# Side-chain substitutions in a minibinder against adenylate kinase

A surface that mixes charges of both signs with aromatic and aliphatic side chains poses a chemical problem: a binder must cover the nonpolar groups while compensating the polar ones for the water they lose. The site examined here, on adenylate kinase, is such a surface.

Target sequence: MQSCRIHVMGAPGAGVTSLGRALASTLAVPHHDTDDYFWLPTDPPYRHIRDVAERLKLMQDVFLPRAAWVLSGSLNGWGDVLIPNFDVVVFLTTPREIRLQRLRAREATLFGTEAVAPGGWRHAETEEFIEWASGYEEGNVSRTQAKHQAWLAELACPVLRMDGSRPLPELVAEVRGMIGGHGDGPE

Starting minibinder, 93 residues: GVEELERQIADVIDQMRSVVEVAGIAEEELERLLDYGERGKLEEGEAFAKRLIEESRRRGYTVDDDEEYFFESLFRKFARLYKAYLEAKRRQQ

Structure prediction before any mutation:
């Protein structure tokens, strides 16, 4: 079986999870989200961080030795040891306004429109998160485009750079074409 | 009420503790950070939180950008809750 280990990354709100799921479905391979390894499984989610060694062990036990999979999400700062596993990395760049709009929509979906609105119990946290995410391009926050570009420059595998504002089927078709060695579009 | 705010404060502290354990930050440093929040010193506390993360990285712990953001957001939430708690306690009197 041909190796097909894909990592999808980008700014907050760039669309990496959506593309990762769509790619995995189209290629009939497993999808994995870095958030499932970064966080302990709680209800509600996103409360307790998993230890880095435990994240890496779990990934090794569940999917890393497999020949084919899609991993979407951030590995910045903890997942460099995974780099040898990637056959292709997809880097989504998405215009700031579009990715912030997507992040607001995601916050509303996760917590409820009323909760994130002014006066809601999550409003302050949502606004702080959006402000943090807005700094990705200018480099005045802890996660920046410059840090991602530096990380990508160290990769030995091919890097596909795509505009994440494009329709999802077009993005999937482009990745498939690159992996298959054809310029065929979706059929 | 006061009891609900106490529960929310304990929960945020528990979440902050999960970060400091992974980042190898001493419990007394967390206590100092919480003291900033209790005193309403938000700017100073945020700077202190950043220094704790920088020190953790310097000592060889892996603390990524998402962990750093999460920790700082928890501190801000703690400070907001504690302010509300003090106001609620004052109204009880």

All structures and binding effects were computed rather than measured, and may be mistaken. The starting design met the target through helix 1, helix 4 and the loop preceding helix 4. Every substitution was made in the binder, and each trial was compared with the working design, the best-ranked sequence up to that point.

## Trial 1: Asp14→Pro + Glu67→Lys

Introducing Asp14→Pro + Glu67→Lys gave a large decline in predicted binding. Asp14 in helix 1 had hydrogen-bonded to target His48, while Glu67 in helix 4 had touched target Phe38 and Ile49 and formed a salt bridge with Arg55. The variant could not be placed reliably on the target. Proline may have disrupted the helix, and lysine may have been repelled by the arginine.

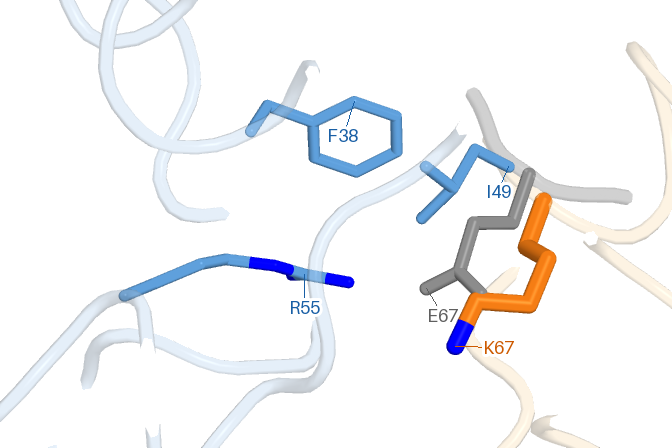
Glu67→Lys beside target Phe38, Ile49 and Arg55, with the old side chain gray, the new one orange and target residues blue. Here and below, any dashes link polar atoms that lie close in one sampled model; only those that persist from model to model count as bonds in the text.

## Trial 2: Asp65→Lys + Tyr69→Lys

With Asp65→Lys + Tyr69→Lys, binding was predicted to be severely compromised. In helix 4, Asp65 had touched target Ser142 and paired with Lys147, and Tyr69 had rested against target Phe129 and Trp132, hydrogen-bonding to the former's backbone. No dependable binding mode emerged. Charge repulsion and the loss of aromatic packing were both plausible causes.

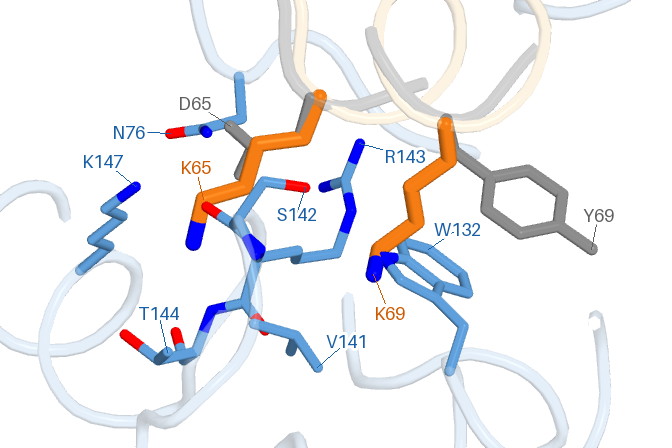
Asp65→Lys + Tyr69→Lys with target Trp132, Ser142 and Lys147.

## Trial 3: Val22→Leu + Asp65→Leu

Computed against the working design, Val22→Leu + Asp65→Leu was positive for binding, and both substitutions were carried forward. In helix 1, the longer Leu22 kept valine's contact with target Asp51 and also reached Ile49. Leu65 gave up the salt bridge but lay against target Ser142 and Lys147, whose long hydrocarbon stem can accommodate a nonpolar neighbor.

Elsewhere, binder Gln15 gained a hydrogen bond to the target Arg47 backbone and contact with His48, and binder Lys77 paired with target Glu125. Binder Asp14 and Ser18 lost target His48, and binder Glu67 lost target Phe38. Added nonpolar packing may have helped, but neither leucine was tested alone.

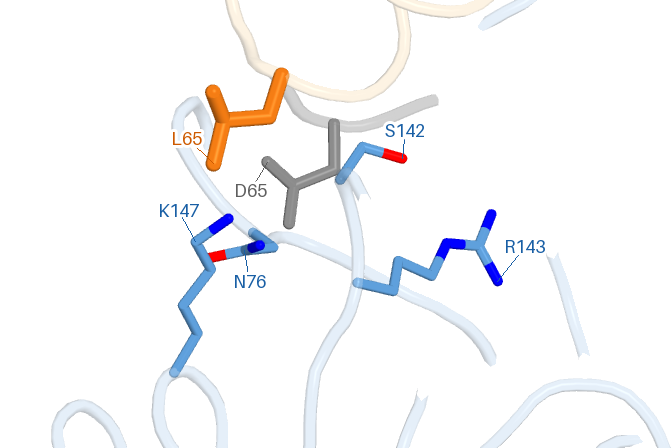
Asp65→Leu beside target Asn76, Ser142, Arg143 and Lys147.

## Trial 4: Asp64→Gln + Asp66→Asn

Introducing Asp64→Gln + Asp66→Asn lowered predicted binding. In the working design, loop residue Asp64 paired with target Arg55, while Asp66 paired with target Arg143 and hydrogen-bonded to Ser142. The neutral amides lost these interactions but preserved packing against target Gly77, Trp78 and Phe38. A new hydrogen bond from Gln64 to the target Gly77 backbone did not compensate, suggesting that charge mattered at one or both positions.

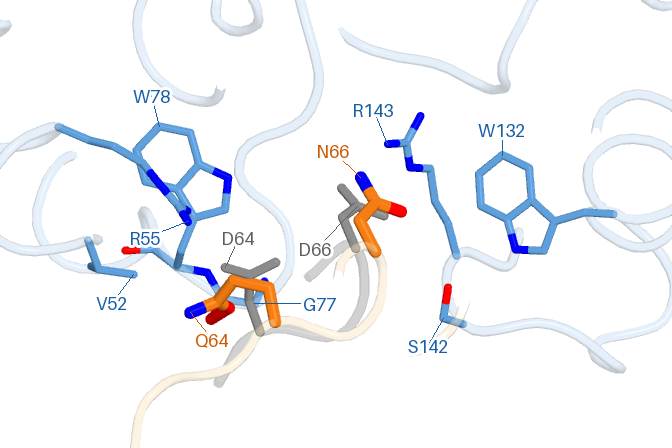
Asp64→Gln + Asp66→Asn with target Arg55, Gly77, Trp78 and Arg143.

## Trial 5: Glu46→Leu + Glu67→Met

With Glu46→Leu + Glu67→Met, binding was expected to improve, and both substitutions entered the working design. Position 46, in helix 3, had no persistent target contact before or after. Met67 stayed against target Ile49 but lost glutamate's salt bridge to Arg55. Methionine may have suited the isoleucine better while binder Asp64 still partnered the arginine, although the contacts alone did not explain the gain.

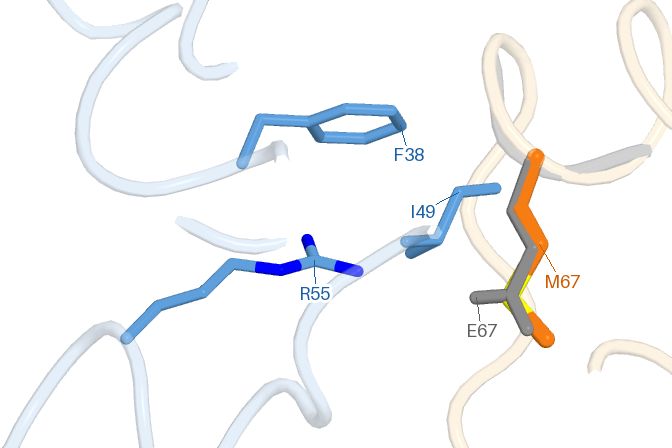
Glu67→Met beside target Phe38, Ile49 and Arg55.

## Trial 6: Leu65→Ile + Tyr69→Gln

The computed effect of Leu65→Ile + Tyr69→Gln on binding was strongly negative. Leu65 had lain against target Ser142 and Lys147, and Tyr69 against target Trp132; the variant's position was too uncertain to assign contacts. Glutamine offers tryptophan no aromatic surface, and β-branched isoleucine is less favorable in a helix than leucine, so either could have contributed.

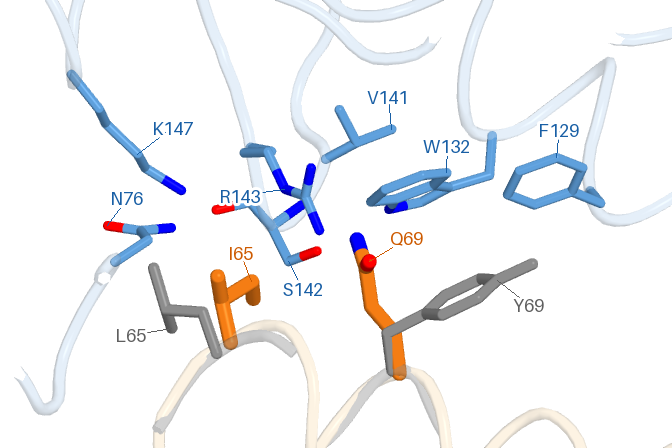
Leu65→Ile + Tyr69→Gln with target Phe129, Trp132, Ser142 and Lys147.

## Trial 7: Ala23→Thr + Leu65→Asp

Introducing Ala23→Thr + Leu65→Asp produced essentially no shift in predicted binding, and the working design was retained. Position 23 in helix 1 made no lasting target contact with either side chain. Asp65 touched target Ser142, recovered the Lys147 salt bridge and hydrogen-bonded to Asn76, while binder Thr62 gained contact with target Trp78. Polar interactions at position 65 therefore seemed about as useful as leucine's packing.

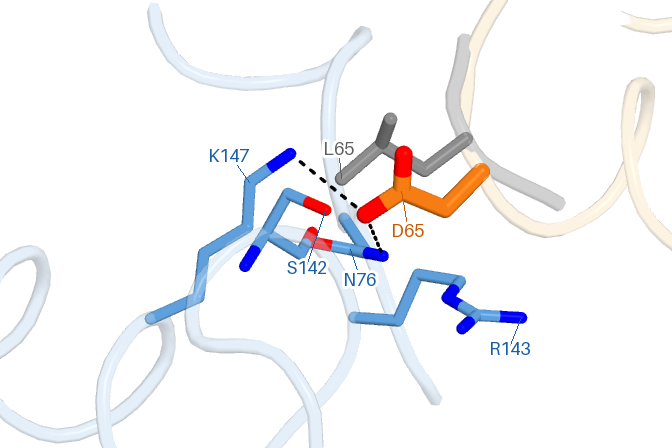
Leu65→Asp beside target Asn76, Ser142, Arg143 and Lys147.

## Trial 8: Ser73→Arg + Arg80→Leu

With Ser73→Arg + Arg80→Leu, binding was predicted to be compromised. Further along helix 4, Arg73 replaced serine's hydrogen bond to target Glu128 with a salt bridge. Leu80, however, lost arginine's contact with target Ala124 and its salt bridge to Glu125. Leucine was probably a poor match for this acidic stretch, though the bulk added at position 73 may also have carried a cost.

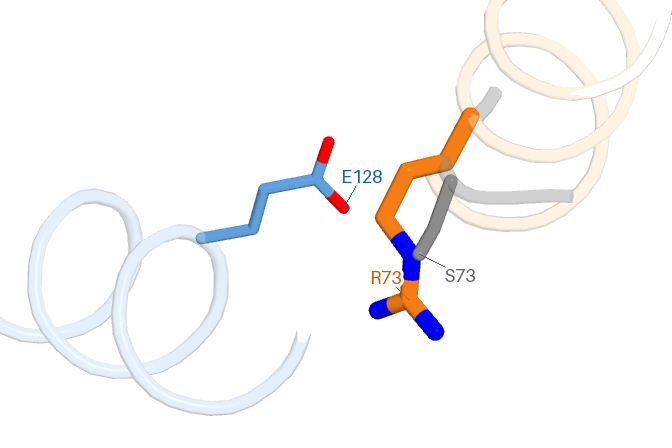
Ser73→Arg beside target Glu128.

## Trial 9: Asp66→Ser + Lys77→Ser

Computed against the working design, Asp66→Ser + Lys77→Ser was negative for binding. Ser66 still touched target Phe38 but lacked aspartate's hydrogen bond to Ser74 and salt bridge to Arg143. Ser77 offered target Glu125 a hydrogen bond in place of lysine's salt bridge, and binder Gln15 released the target Arg47 backbone. Small neutral hydroxyls appeared insufficient to replace the two charges.

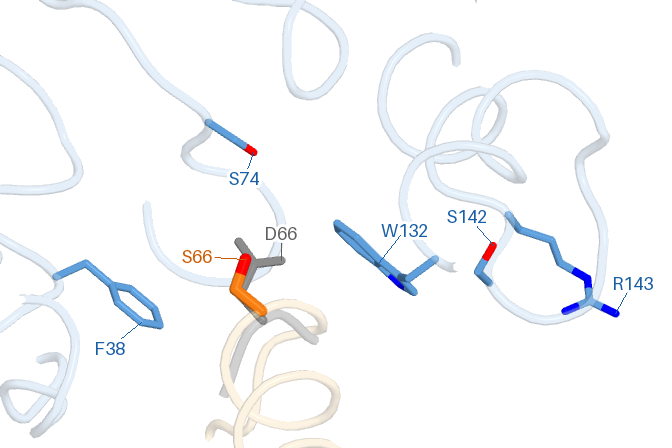
Asp66→Ser beside target Phe38, Ser74 and Arg143.

## Trial 10: Asp11→Trp + Ser18→Thr

Introducing Asp11→Trp + Ser18→Thr brought a decline in modelled binding. In helix 1, Trp11 leaned on target Arg47, with which aspartate had formed a salt bridge. Thr18 only grazed target His48, to which serine hydrogen-bonded in the working design. Although tryptophan can stack favorably on arginine, this target loop seemed better served by the original polar pair.

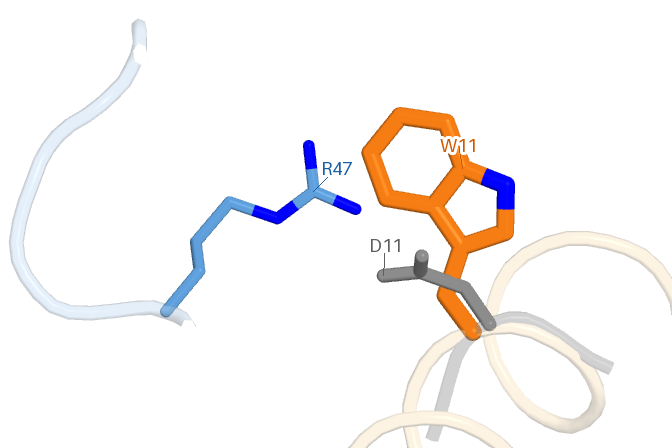
Asp11→Trp beside target Arg47.

## Trial 11: Leu22→Ile + Tyr69→Leu

With Leu22→Ile + Tyr69→Leu, binding was expected to be greatly weakened. Ile22 kept target Ile49 but lost Asp51, Leu69 still touched target Trp132, and binder Leu65 lost target Ser142. These modest changes did not fully explain so large a decline. Every variant lacking Tyr69 had fared very poorly, however, which suggested a need for its aromatic side chain, although a second substitution was always present.

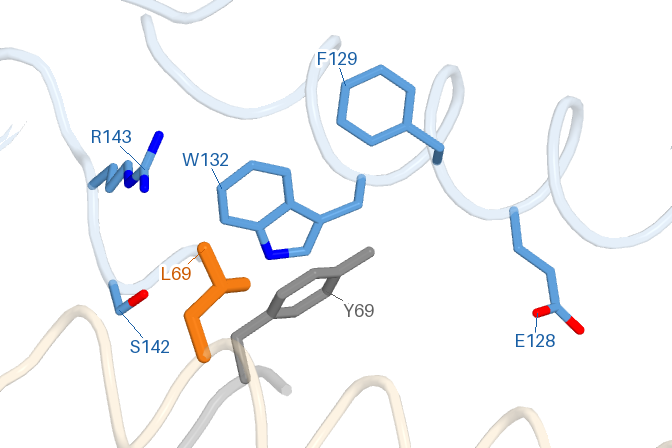
Tyr69→Leu beside target Glu128, Phe129 and Trp132.

## Trial 12: Ser73→Arg + Arg80→Lys

The computed outcome of Ser73→Arg + Arg80→Lys was negative for binding. Arg73 lost serine's hydrogen bond to target Glu128 and this time lay near the like charge of target Arg122. Lys80 scarcely reached target Ala124 and did not pair with Glu125. Arginine's longer reach may have mattered at position 80, but Arg73, shared with trial 8, could equally have been responsible.

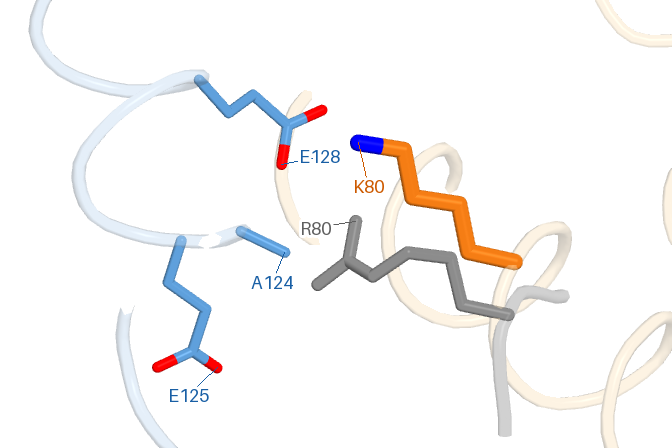
Arg80→Lys beside target Ala124, Glu125 and Glu128.

## Trial 13: Asp64→Lys + Asp66→Ala

Introducing Asp64→Lys + Asp66→Ala caused a steep fall in predicted binding. The aspartates had paired with target Arg55 and Arg143, and no credible complex was obtained for the variant. The decline exceeded that seen with amides in trial 4, as might be expected if charge reversal added repulsion to the loss of both salt bridges.

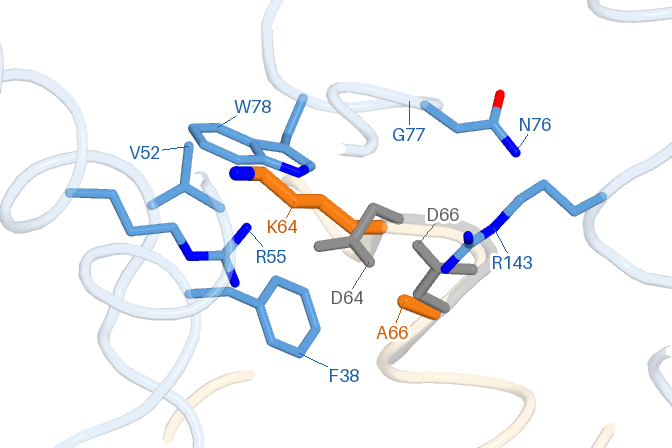
Asp64→Lys + Asp66→Ala with target Phe38, Arg55, Trp78 and Arg143.

## Trial 14: Asp64→Met + Ser73→Lys

With Asp64→Met + Ser73→Lys, binding was predicted to be heavily impaired. Met64 lay against target Val52, Arg55, Gly77 and Trp78 but could not form aspartate's salt bridge. Lys73 exchanged serine's hydrogen bond for marginal contact with target Glu125 and Glu128. Binder Gln15 and Arg80 also lost their polar links to target Arg47 and Glu125, respectively. The extra packing apparently could not offset these losses.

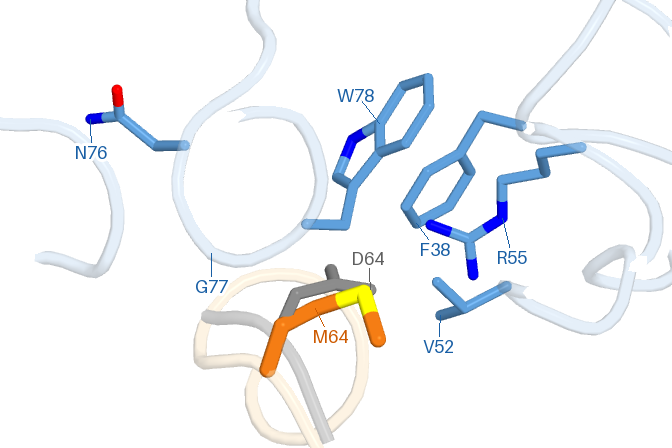
Asp64→Met beside target Val52, Arg55, Gly77 and Trp78.

## Trial 15: Leu65→Asp + Phe70→His

Computed against the working design, Leu65→Asp + Phe70→His was roughly flat for binding and was not adopted. Asp65 again paired with target Lys147. In helix 4, Phe70 had rested on target Trp39, Arg47 and Ile49. Histidine kept the tryptophan and isoleucine contacts and hydrogen-bonded to the arginine's backbone, while binder Gln15 lost its own bond there. A smaller, more polar ring thus seemed tolerable in this combination.

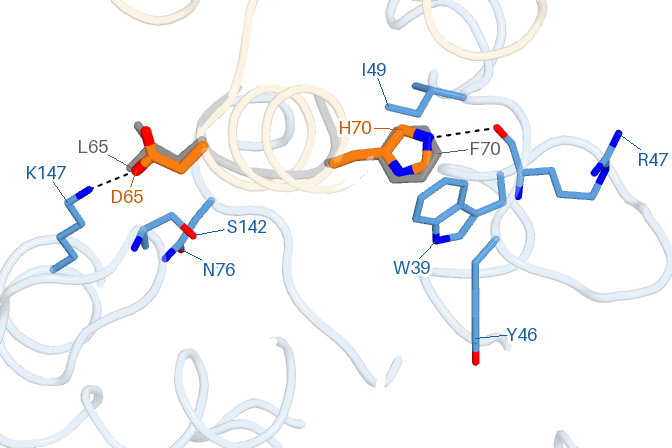
Leu65→Asp + Phe70→His with target Trp39, Arg47, Ile49, Ser142 and Lys147.

## Trial 16: Phe70→Tyr + Arg76→Lys

Introducing Phe70→Tyr + Arg76→Lys reduced predicted binding. Like histidine, Tyr70 touched target Trp39 and Ile49 and hydrogen-bonded to the Arg47 backbone as binder Gln15 let go. Lys76 remained against target Glu128 but lost arginine's salt bridge. That loss was a plausible cause, although a penalty for the larger side chain at position 70 could not be excluded.

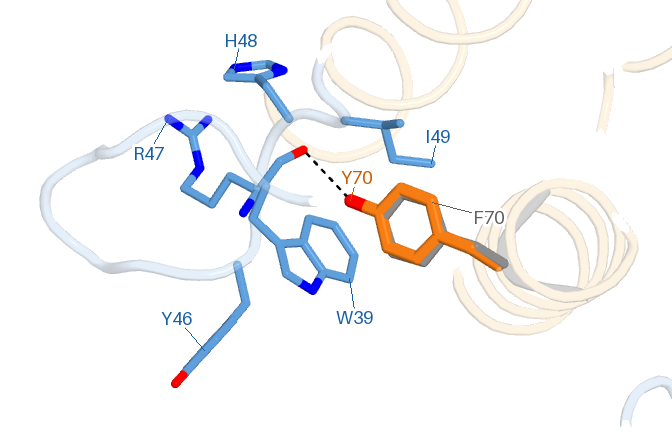
Phe70→Tyr beside target Trp39, Arg47 and Ile49.

## The resulting design and the target's preferences

The best-ranked design was that of trial 5, carrying Val22→Leu + Glu46→Leu + Asp65→Leu + Glu67→Met. Its predicted binding was far better than that of the starting design, and its interface was modelled with confidence.

Final sequence: GVEELERQIADVIDQMRSVVELAGIAEEELERLLDYGERGKLEEGLAFAKRLIEESRRRGYTVDLDMEYFFESLFRKFARLYKAYLEAKRRQQ

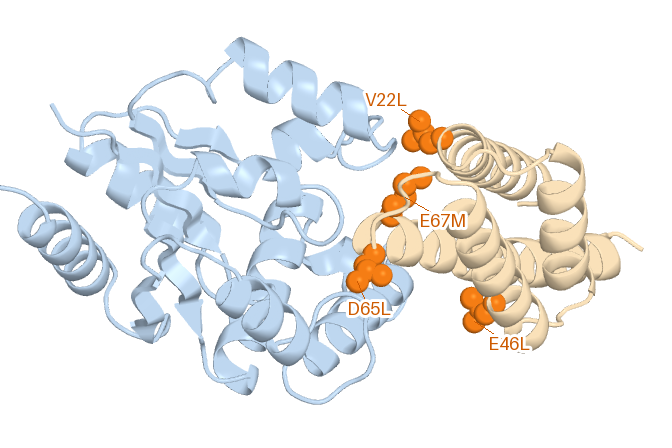
The final complex, with the target pale blue, the binder pale orange and side chains that differ from the start as orange spheres.

Because substitutions came in pairs, the preferences of individual positions remained inferences. Around the start of binder helix 4, the predictions favored aspartates at 64 and 66 facing target Arg55 and Arg143, tyrosine at 69 against target Trp132, and phenylalanine or perhaps histidine at 70 against target Trp39 and Ile49. Nonpolar Leu22 and Met67 in the binder appeared to suit target Ile49, while position 65 accepted leucine or aspartate.

On the flanks, the predictions favored binder Asp11, Gln15 and Ser18 as polar partners for target Arg47 and His48, and binder Arg76, Lys77 and Arg80, with a small serine at 73, opposite target Glu125 and Glu128. They argued against replacing Tyr69, removing the charges at 64 and 66, placing long cationic side chains at 73 or beside the target's basic residues, treating lysine as equivalent to arginine, and putting proline within helix 1.